Fitting a minibinder to the DUF4180 protein of Kribbella

The site on this target, a DUF4180 domain-containing protein from Kribbella, mixes aromatic rings and aliphatic side chains on its helices with charged and polar groups, several of them in loops. A binder has to cover the nonpolar surface without stranding a charge or a hydrogen-bonding group away from water. All structures and outcomes here are predictions from a structural model, plausible but unverified by experiment.

Target sequence: MTDQVVKYGGHVVVAVSPDGPPIKTDQDVVDLIASHYYDEVEWFALPVERLDDAFFGLSSRIAGDIVQRFVMYGHQLAIVGDISHHLADSSNLRAFVDEANRGRQVWFLPDLTTLTERLSA

Starting binder, 67 residues: QSSFESYEEIAEKHKKAFKKLRKILREKGKNLSKEDVEEVAKFLDENGIDKEPVKELIYAIFKAKFQ

Predicted complex (target, then binder):
């Protein structure tokens, strides 16, 4: 599978392929963004299959660093997929996700359809 | 103040820098010169923005699109 560039109501979204190595470092984010630089991407929808469990652990610095890099380069980030087992294990993660979903820069959503619905609203 | 408000501030701070970078890349494409990169770096310095992440992105774009 390859990444899919999709437009929803004037919003350019890259649905990142679930196939591929984990996205875990600043360099991984830079390379992903660079591969789509001319697509004028607003949102990257990153499936949970592309993230190690460490992203969701008590060490929110990994998640925070990744989010900051997307934001620094002018992009919003949606983490898409089922994270219920991570949420069950961590009140810190639940608080992080709740706060993120109230903002405009990073969202944790169950699927791509939910993202497109929020962007169309 | 939450950490997510600081993401909003980071986004606002970098908005002009990345708009300028996108314009230069669109106009120059594979003809982007070392001098063009230094012009962007100077603009970033004048606006108090760390130029190293921007240089990393430029290098990655060249690697992905032109090499």
């Amino acid at each position: 599978m390859t990444d899919q560039v999709v437009k929803y109501g004037g919003h350019v979204v890259v649905a990142v392929s679930p196939d591929g190595p984990p996205i875990k470092t600043d360099q991984d984010v830079v390379d992903l963004i660079a591969s789509h630089y001319y697509d004028e991407v607003e949102w990257f929808a990153l499936p949970v299959e592309r993230l190690d469990d460490a992203f969701f652990g008590l060490s929110s610095r990994i998640a925070g660093d990744i989010v900051q890099r997307f934001v620094m380069y002018g992009h919003q980030l949606a983490i898409v997929g089922d994270i219920s087992h991570h949420l069950a294990d961590s009140s810190n993660l639940r608080a992080f996700v709740d706060e993120a979903n109230r903002g405009r820069q990073v969202w944790f959503l169950p699927d791509l359809t939910t993202l497109t619905e929020r962007l169309s609203a | 103040q939450s950490s997510f408000e600081s993401y909003e501030e980071i986004a606002e701070k970098h908005k002009k820098a990345f708009k300028k970078l996108r314009k230069i890349l669109r106009e120059k494409g594979k003809n982007l010169s070392k001098e063009d990169v230094e012009e962007v770096a100077k603009f970033l310095d004048e606006n108090g923005i760390d130029k190293e992440p921007v240089k990393e992105l430029i290098y990655a774009i060249f690697k992905a699109k032109f090499q």

The binder meets the target mainly through its first and third helices. Mutations always refer to the binder, and each mutant is made from and compared with the working design, the best one so far.

The first mutant carries H14Y, P53Y and A64T, and the calculation disfavors it. In helix 1, Y14 rests on the target's M72 as the histidine did. In helix 3, Y53 keeps the backbone hydrogen bond to target Y73 but trades packing against that residue for R69. T64 gains contact with target S35, while the binder's K65 loses its hold there. The added bulk may just displace existing contacts, though no single mutation can be blamed.

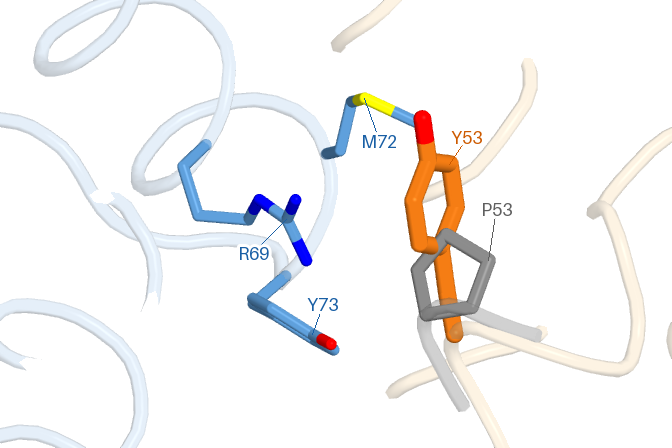
P53Y beside target R69, M72 and Y73, with the old side chain gray, the new one orange and target residues blue. Here and below, any dashes link polar atoms that lie close in one sampled model; the text follows the consensus of the predictions, so the two can differ.

Y7R is strongly disfavored. The tyrosine in helix 1 lies against target V67, Q68, V71 and Q105 and hydrogen bonds to the backbone of G64. Arginine makes only hydrogen bonds to Q105, and the binder's nearby F4 comes away from target F96, A100 and V106. A long, charged side chain seems to suit this partly nonpolar surface poorly and to unsettle the start of the helix.

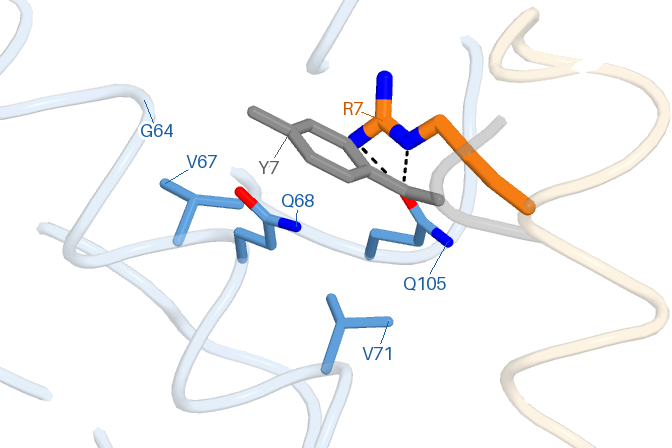
Y7R with target G64, V67, Q68, V71 and Q105.

E56D is favored by the calculation and enters the working design. The glutamate in helix 3 forms a salt bridge with target R69, whereas the shorter aspartate gives that up and only grazes V30 and Y73. The contacts do not explain the gain, but this salt bridge is evidently dispensable in the model.

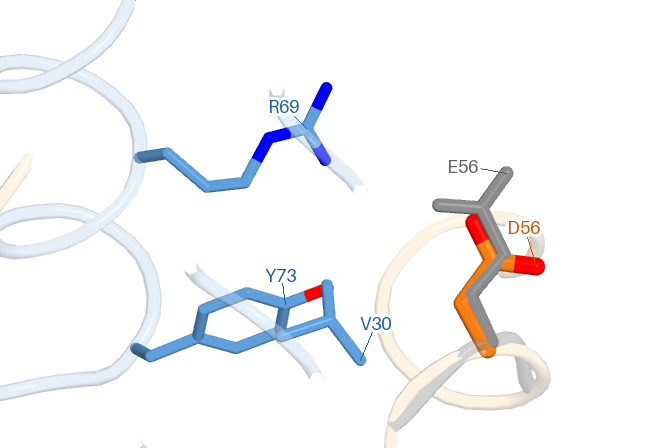
E56D with target V30, R69 and Y73.

With Y7Q, A11S and K65Q, the mutant is heavily disfavored. Q7 replaces the tyrosine's broad packing with a backbone hydrogen bond to target Q105, and S11 settles against that same residue. Q65 still touches target Y38 but lacks the lysine's hydrogen bond to the S35 backbone. The binder's I10 also leaves target Q68, V71 and M72, so both helices lose contacts and the cause cannot be narrowed to one mutation.

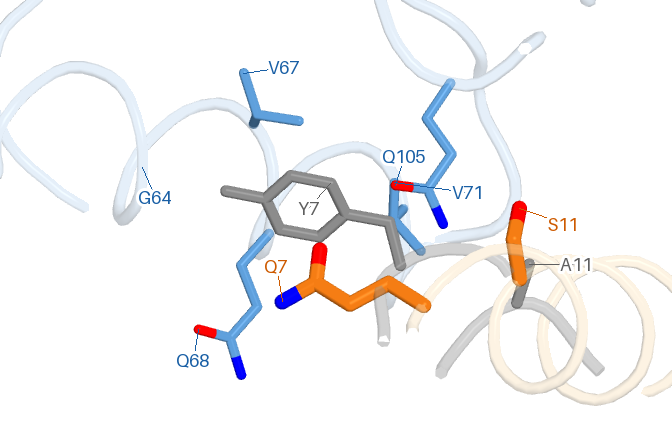
Y7Q and A11S with target G64, V67, Q68, V71 and Q105.

E8L, F18I and L57R together are disfavored by a wide margin, and the model cannot place the mutant reliably. Before the change, E8 pairs with target R104, F18 lies on M72 and Y73, and L57 sits among A34, Y37 and Y73. Forcing a charge into that last, nonpolar spot is a plausible cause, although a salt bridge and an aromatic ring disappear at the same time.

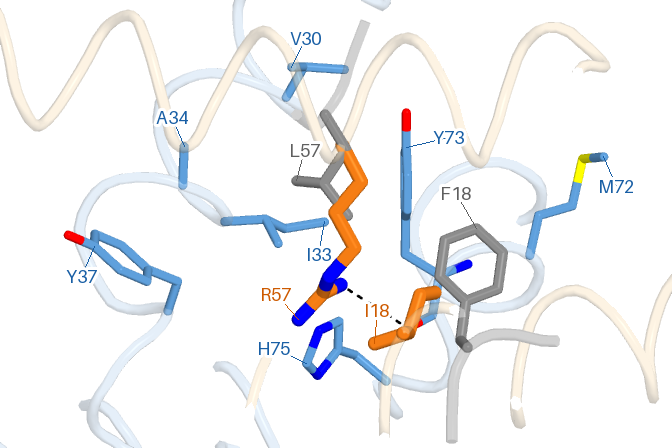
L57R and F18I with target V30, I33, A34, Y37, M72, Y73 and H75.

The next mutant combines Y7Q, H14N and P53S. The calculation strongly favors it, and all three join E56D in the working design. N14 keeps the histidine's packing on target M72 and adds a hydrogen bond to its backbone. S53 preserves the proline's contacts with target M72 and Y73 and adds a hydrogen bond to R69. Q7 touches only target V71, but the binder's A11, K15 and L21 gain contacts with target V71, G74 and Y37, respectively, while I10 loses some.

Small polar side chains may work here because they satisfy hydrogen-bonding groups without giving up packing. The credit belongs to the set, however, and Y7Q has already appeared in a disfavored mutant with different partners.

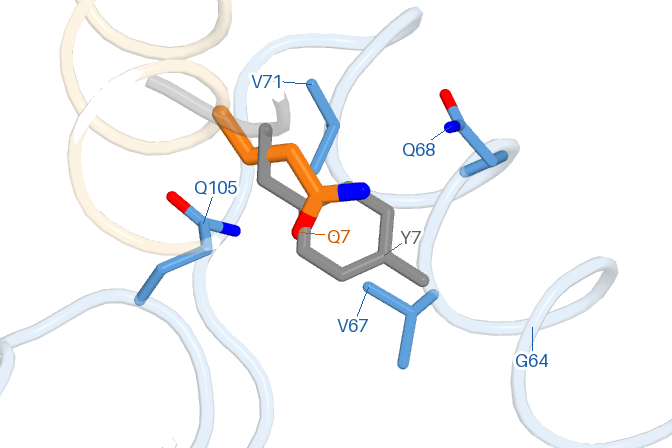
Y7Q with target G64, V67, Q68, V71 and Q105.

E8Q, N14T and K15Q, all in helix 1, are sharply disfavored. Q8 and Q15 have no lasting contacts, where their predecessors touched target R104 and G74. The shorter, branched T14 loses the hydrogen bond to the M72 backbone and merely brushes the target. The binder's F4 also slips off target F96, E99 and A100, which suggests that these modest contacts collectively keep the helix seated.

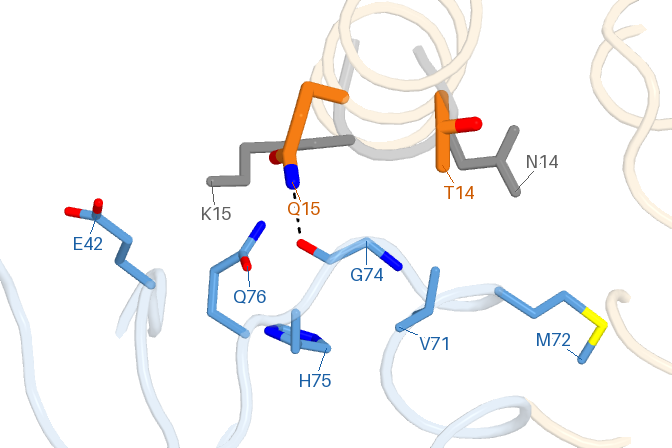
N14T and K15Q with target E42, V71, M72, G74, H75 and Q76.

For R22K, the calculation returns a strongly disfavored result. Lysine, partway along helix 1, reproduces the arginine's hydrogen bond to the backbone of target Y37 and its packing on Y37 and E40, so the local contacts offer no explanation. Farther away, the binder's E8 gains a salt bridge to target R104, but F4 again loses F96, E99 and A100. Even a charge-preserving swap may shift how the whole helix lies.

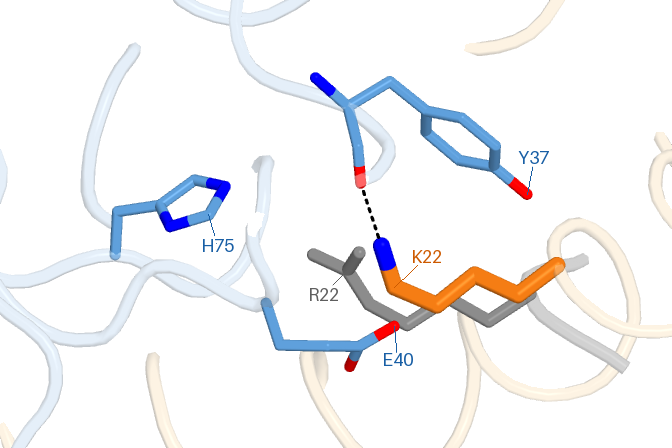
R22K with target Y37, E40 and H75.

L25E is heavily disfavored and leaves no dependable model of the complex. The leucine, late in helix 1, covers target Y37 and Y38. A carboxylate there would have to shed water against aromatic rings with little in return, and since this mutation stands alone, it is direct evidence for the leucine's value.

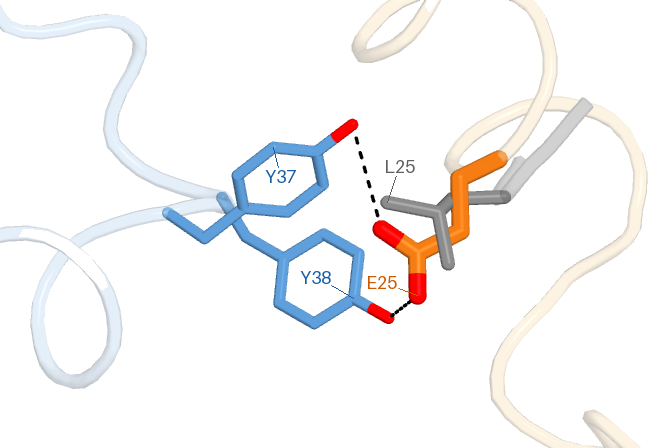
L25E with target Y37 and Y38.

The calculation weighs F4W, E8L and R22W and disfavors them strongly. W4 retains target E99, A100 and V106 and reaches Q105, but misses F96. L8 lies on target R104 and Q105. W22 stays on target Y37 without the backbone hydrogen bond or the E40 contact, and the binder's L21 and L57 both lose Y37. The larger rings appear to disturb the fit more than they extend it.

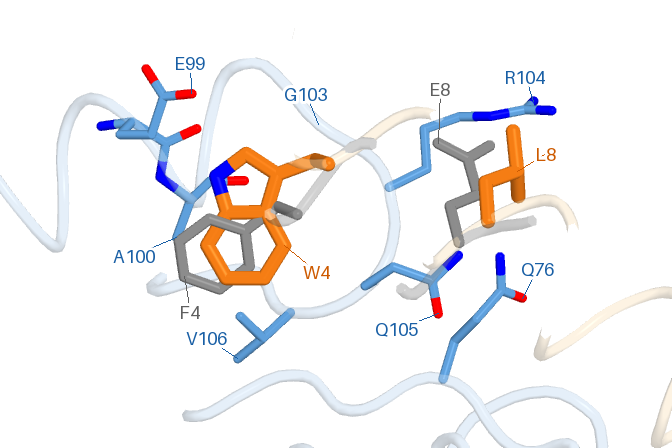
F4W and E8L with target Q76, E99, A100, G103, R104, Q105 and V106.

A mutant with F4S, L57I and K65Y is also disfavored by a large margin. Serine makes no steady contact where phenylalanine filled the patch of target F96, E99, A100 and V106. I57 keeps target A34 and Y73 but exchanges Y37 for I33. Y65 retains the hydrogen bond to the S35 backbone, while the neighboring binder residue F66 loses target Y38. The missing ring at position 4 is the likeliest cost, though it is not isolated here.

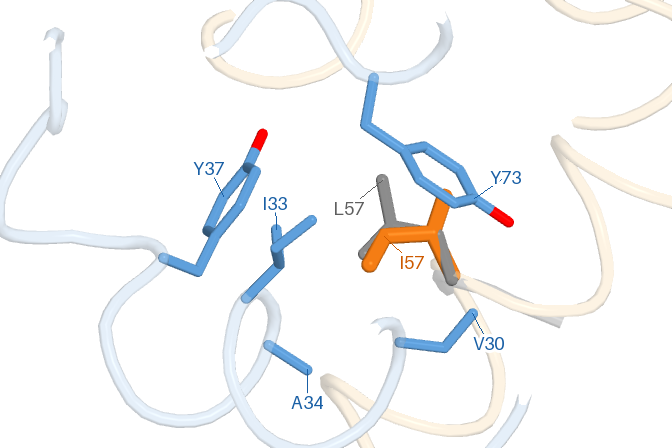
L57I with target V30, I33, A34, Y37 and Y73.

F4S returns alongside L25K and I61V, and the result is strongly disfavored. S4 is again out of contact, and the binder's Q7 and A11 let go of target V71. K25 keeps target Y37, perhaps through its aliphatic stem, but not Y38. V61 holds the same target A34 and Y37 as isoleucine, so the damage seems to lie mainly along helix 1.

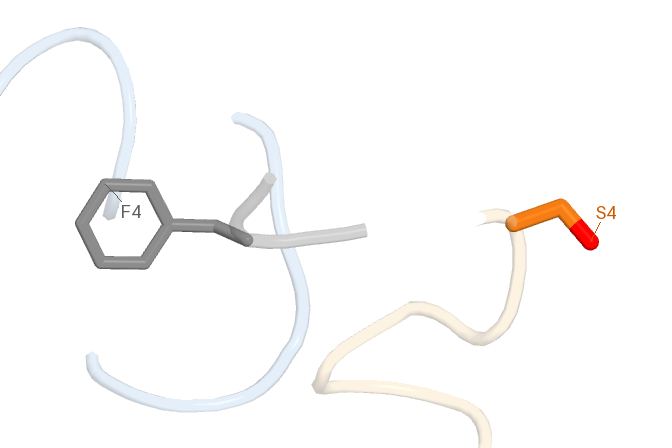
F4S, with the old binder laid onto the new pose and no target residue near enough to draw.

The combination of F4L, A11S and F66N is disfavored, though less severely. Leucine keeps target E99 and A100 without reaching F96 or V106, and so appears to be a partial substitute for the ring. S11 stays on target V71 and trades G74 for a hydrogen bond to Q105. At the end of helix 3, N66 abandons target Y38, and the binder's K65 loses its hydrogen bond to S35.

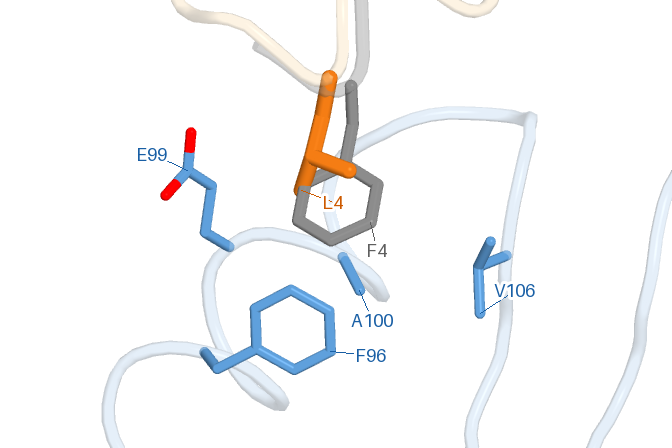
F4L with target F96, E99, A100 and V106.

A11W, N14D and L57E yield a heavily disfavored mutant with no trustworthy binding arrangement. Each has a possible chemical cost. Tryptophan needs far more room than alanine occupies against target V71 and G74. Aspartate lacks the amide that can donate a hydrogen bond to the M72 backbone, and glutamate brings charge to the nonpolar seat of L57. Their shares cannot be separated.

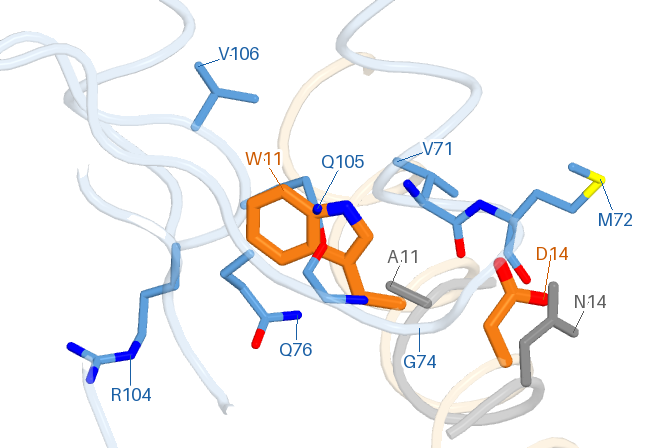
A11W and N14D, laid onto the earlier design's pose, with target V71, M72, G74, H75, Q76, R104, Q105 and V106.

Given F4I, N14S and F66N, the calculation strongly disfavors the mutant. S14 preserves both the packing and the backbone hydrogen bond at target M72. I4 and N66, however, have no stable contacts, the binder's Q7 and A11 leave target V71, and K65 loses its hydrogen bond to S35. Isoleucine's failure to engage suggests that position 4 needs shape and reach as well as hydrophobicity.

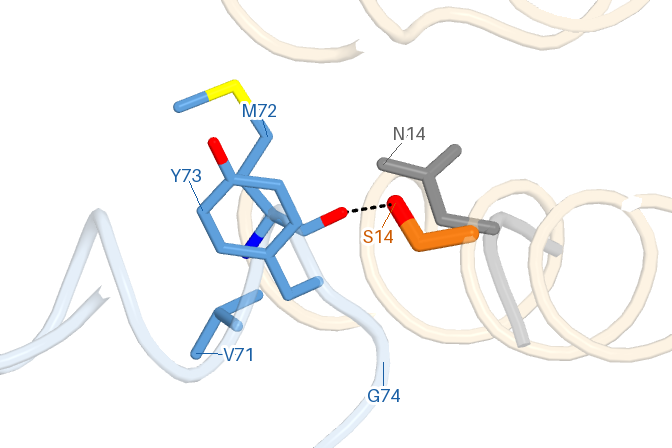
N14S with target V71, M72, Y73 and G74.

I61V, K65E and F66H alter the far end of helix 3 and are disfavored. V61 keeps target A34 and Y37 and adds Y38. E65 hydrogen bonds to target Y38 but gives up S35, probably because a carboxylate cannot donate to a backbone carbonyl as lysine can. H66 does not maintain the phenylalanine's packing on Y38. The losses at 65 and 66 look more important than the smaller side chain at 61.

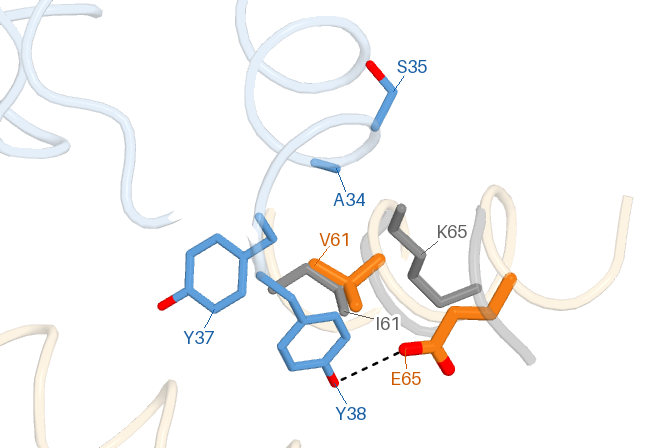
I61V and K65E with target A34, S35, Y37 and Y38.

I10W, L25R and S53Q are strongly disfavored, and the model settles on no clear complex. Arginine replaces the leucine over target Y37 and Y38, making this another poor result with a charge at position 25. Tryptophan may also crowd target V71, and glutamine may be too long for the serine's place beside R69, M72 and Y73.

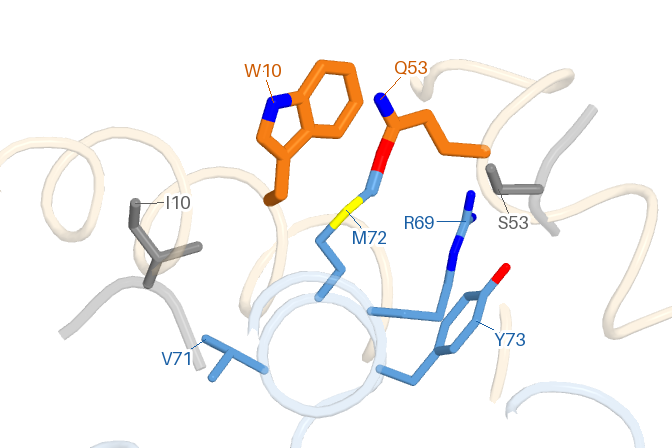
S53Q and I10W with target R69, V71, M72 and Y73.

F4D is heavily disfavored by the calculation. Aspartate keeps none of the phenylalanine's contacts with target F96, E99, A100 and V106. It leaves nonpolar surface uncovered and may be repelled by E99. Made alone, this mutation supports what the combined mutants suggest about the ring at position 4.

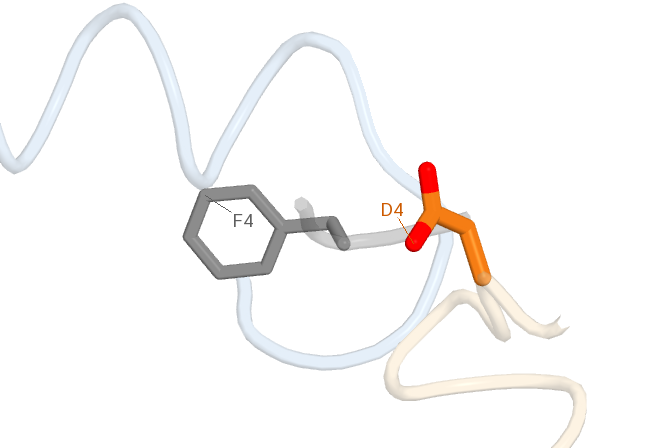
F4D, with the old binder overlaid on the new pose and no target residue close enough to show.

The best design overall carries Y7Q, H14N, P53S and E56D. The calculation strongly favors it over the starting binder and predicts its interface with confidence.

Final binder: QSSFESQEEIAEKNKKAFKKLRKILREKGKNLSKEDVEEVAKFLDENGIDKESVKDLIYAIFKAKFQ

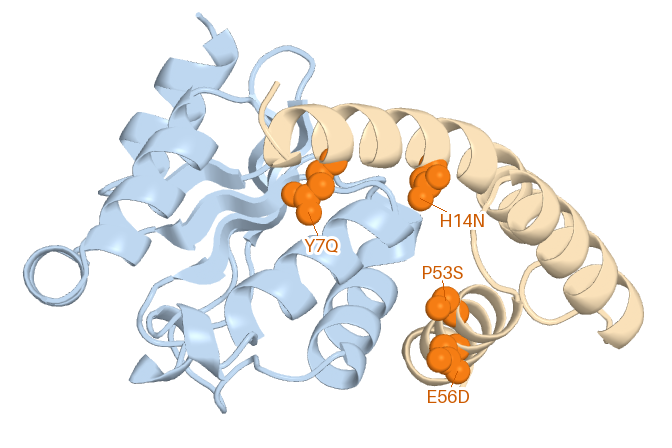
The whole final complex, with the target pale blue, the binder pale orange and side chains that differ from the start as orange spheres.

The predictions favor a binder that covers two nonpolar regions of this target. F4 fills the patch around target F96, A100 and V106, and no mutant replacing it does as well. L21, L25, L57, I61 and F66 provide hydrophobic cover around target A34, Y37 and Y38, with L25 the best supported by a single mutation. R22 and K65 flank that cover with hydrogen bonds to the target backbone, and arginine is preferred to lysine at 22.

Between these regions, the predictions favor compact side chains along target R69 to G74: alanine at 11, asparagine at 14 to bond with the M72 backbone, and serine at 53 to bond with R69. Glutamine at 7 is supported only in company with N14 and S53, and aspartate is preferred at 56 despite the lost salt bridge. The changes to avoid are charge at 4 or 25 and arginine at 7 and, on the weaker evidence of combined mutants, charge at 57, bulky replacements at 10, 11, 14 or 53, and polar replacements for F66.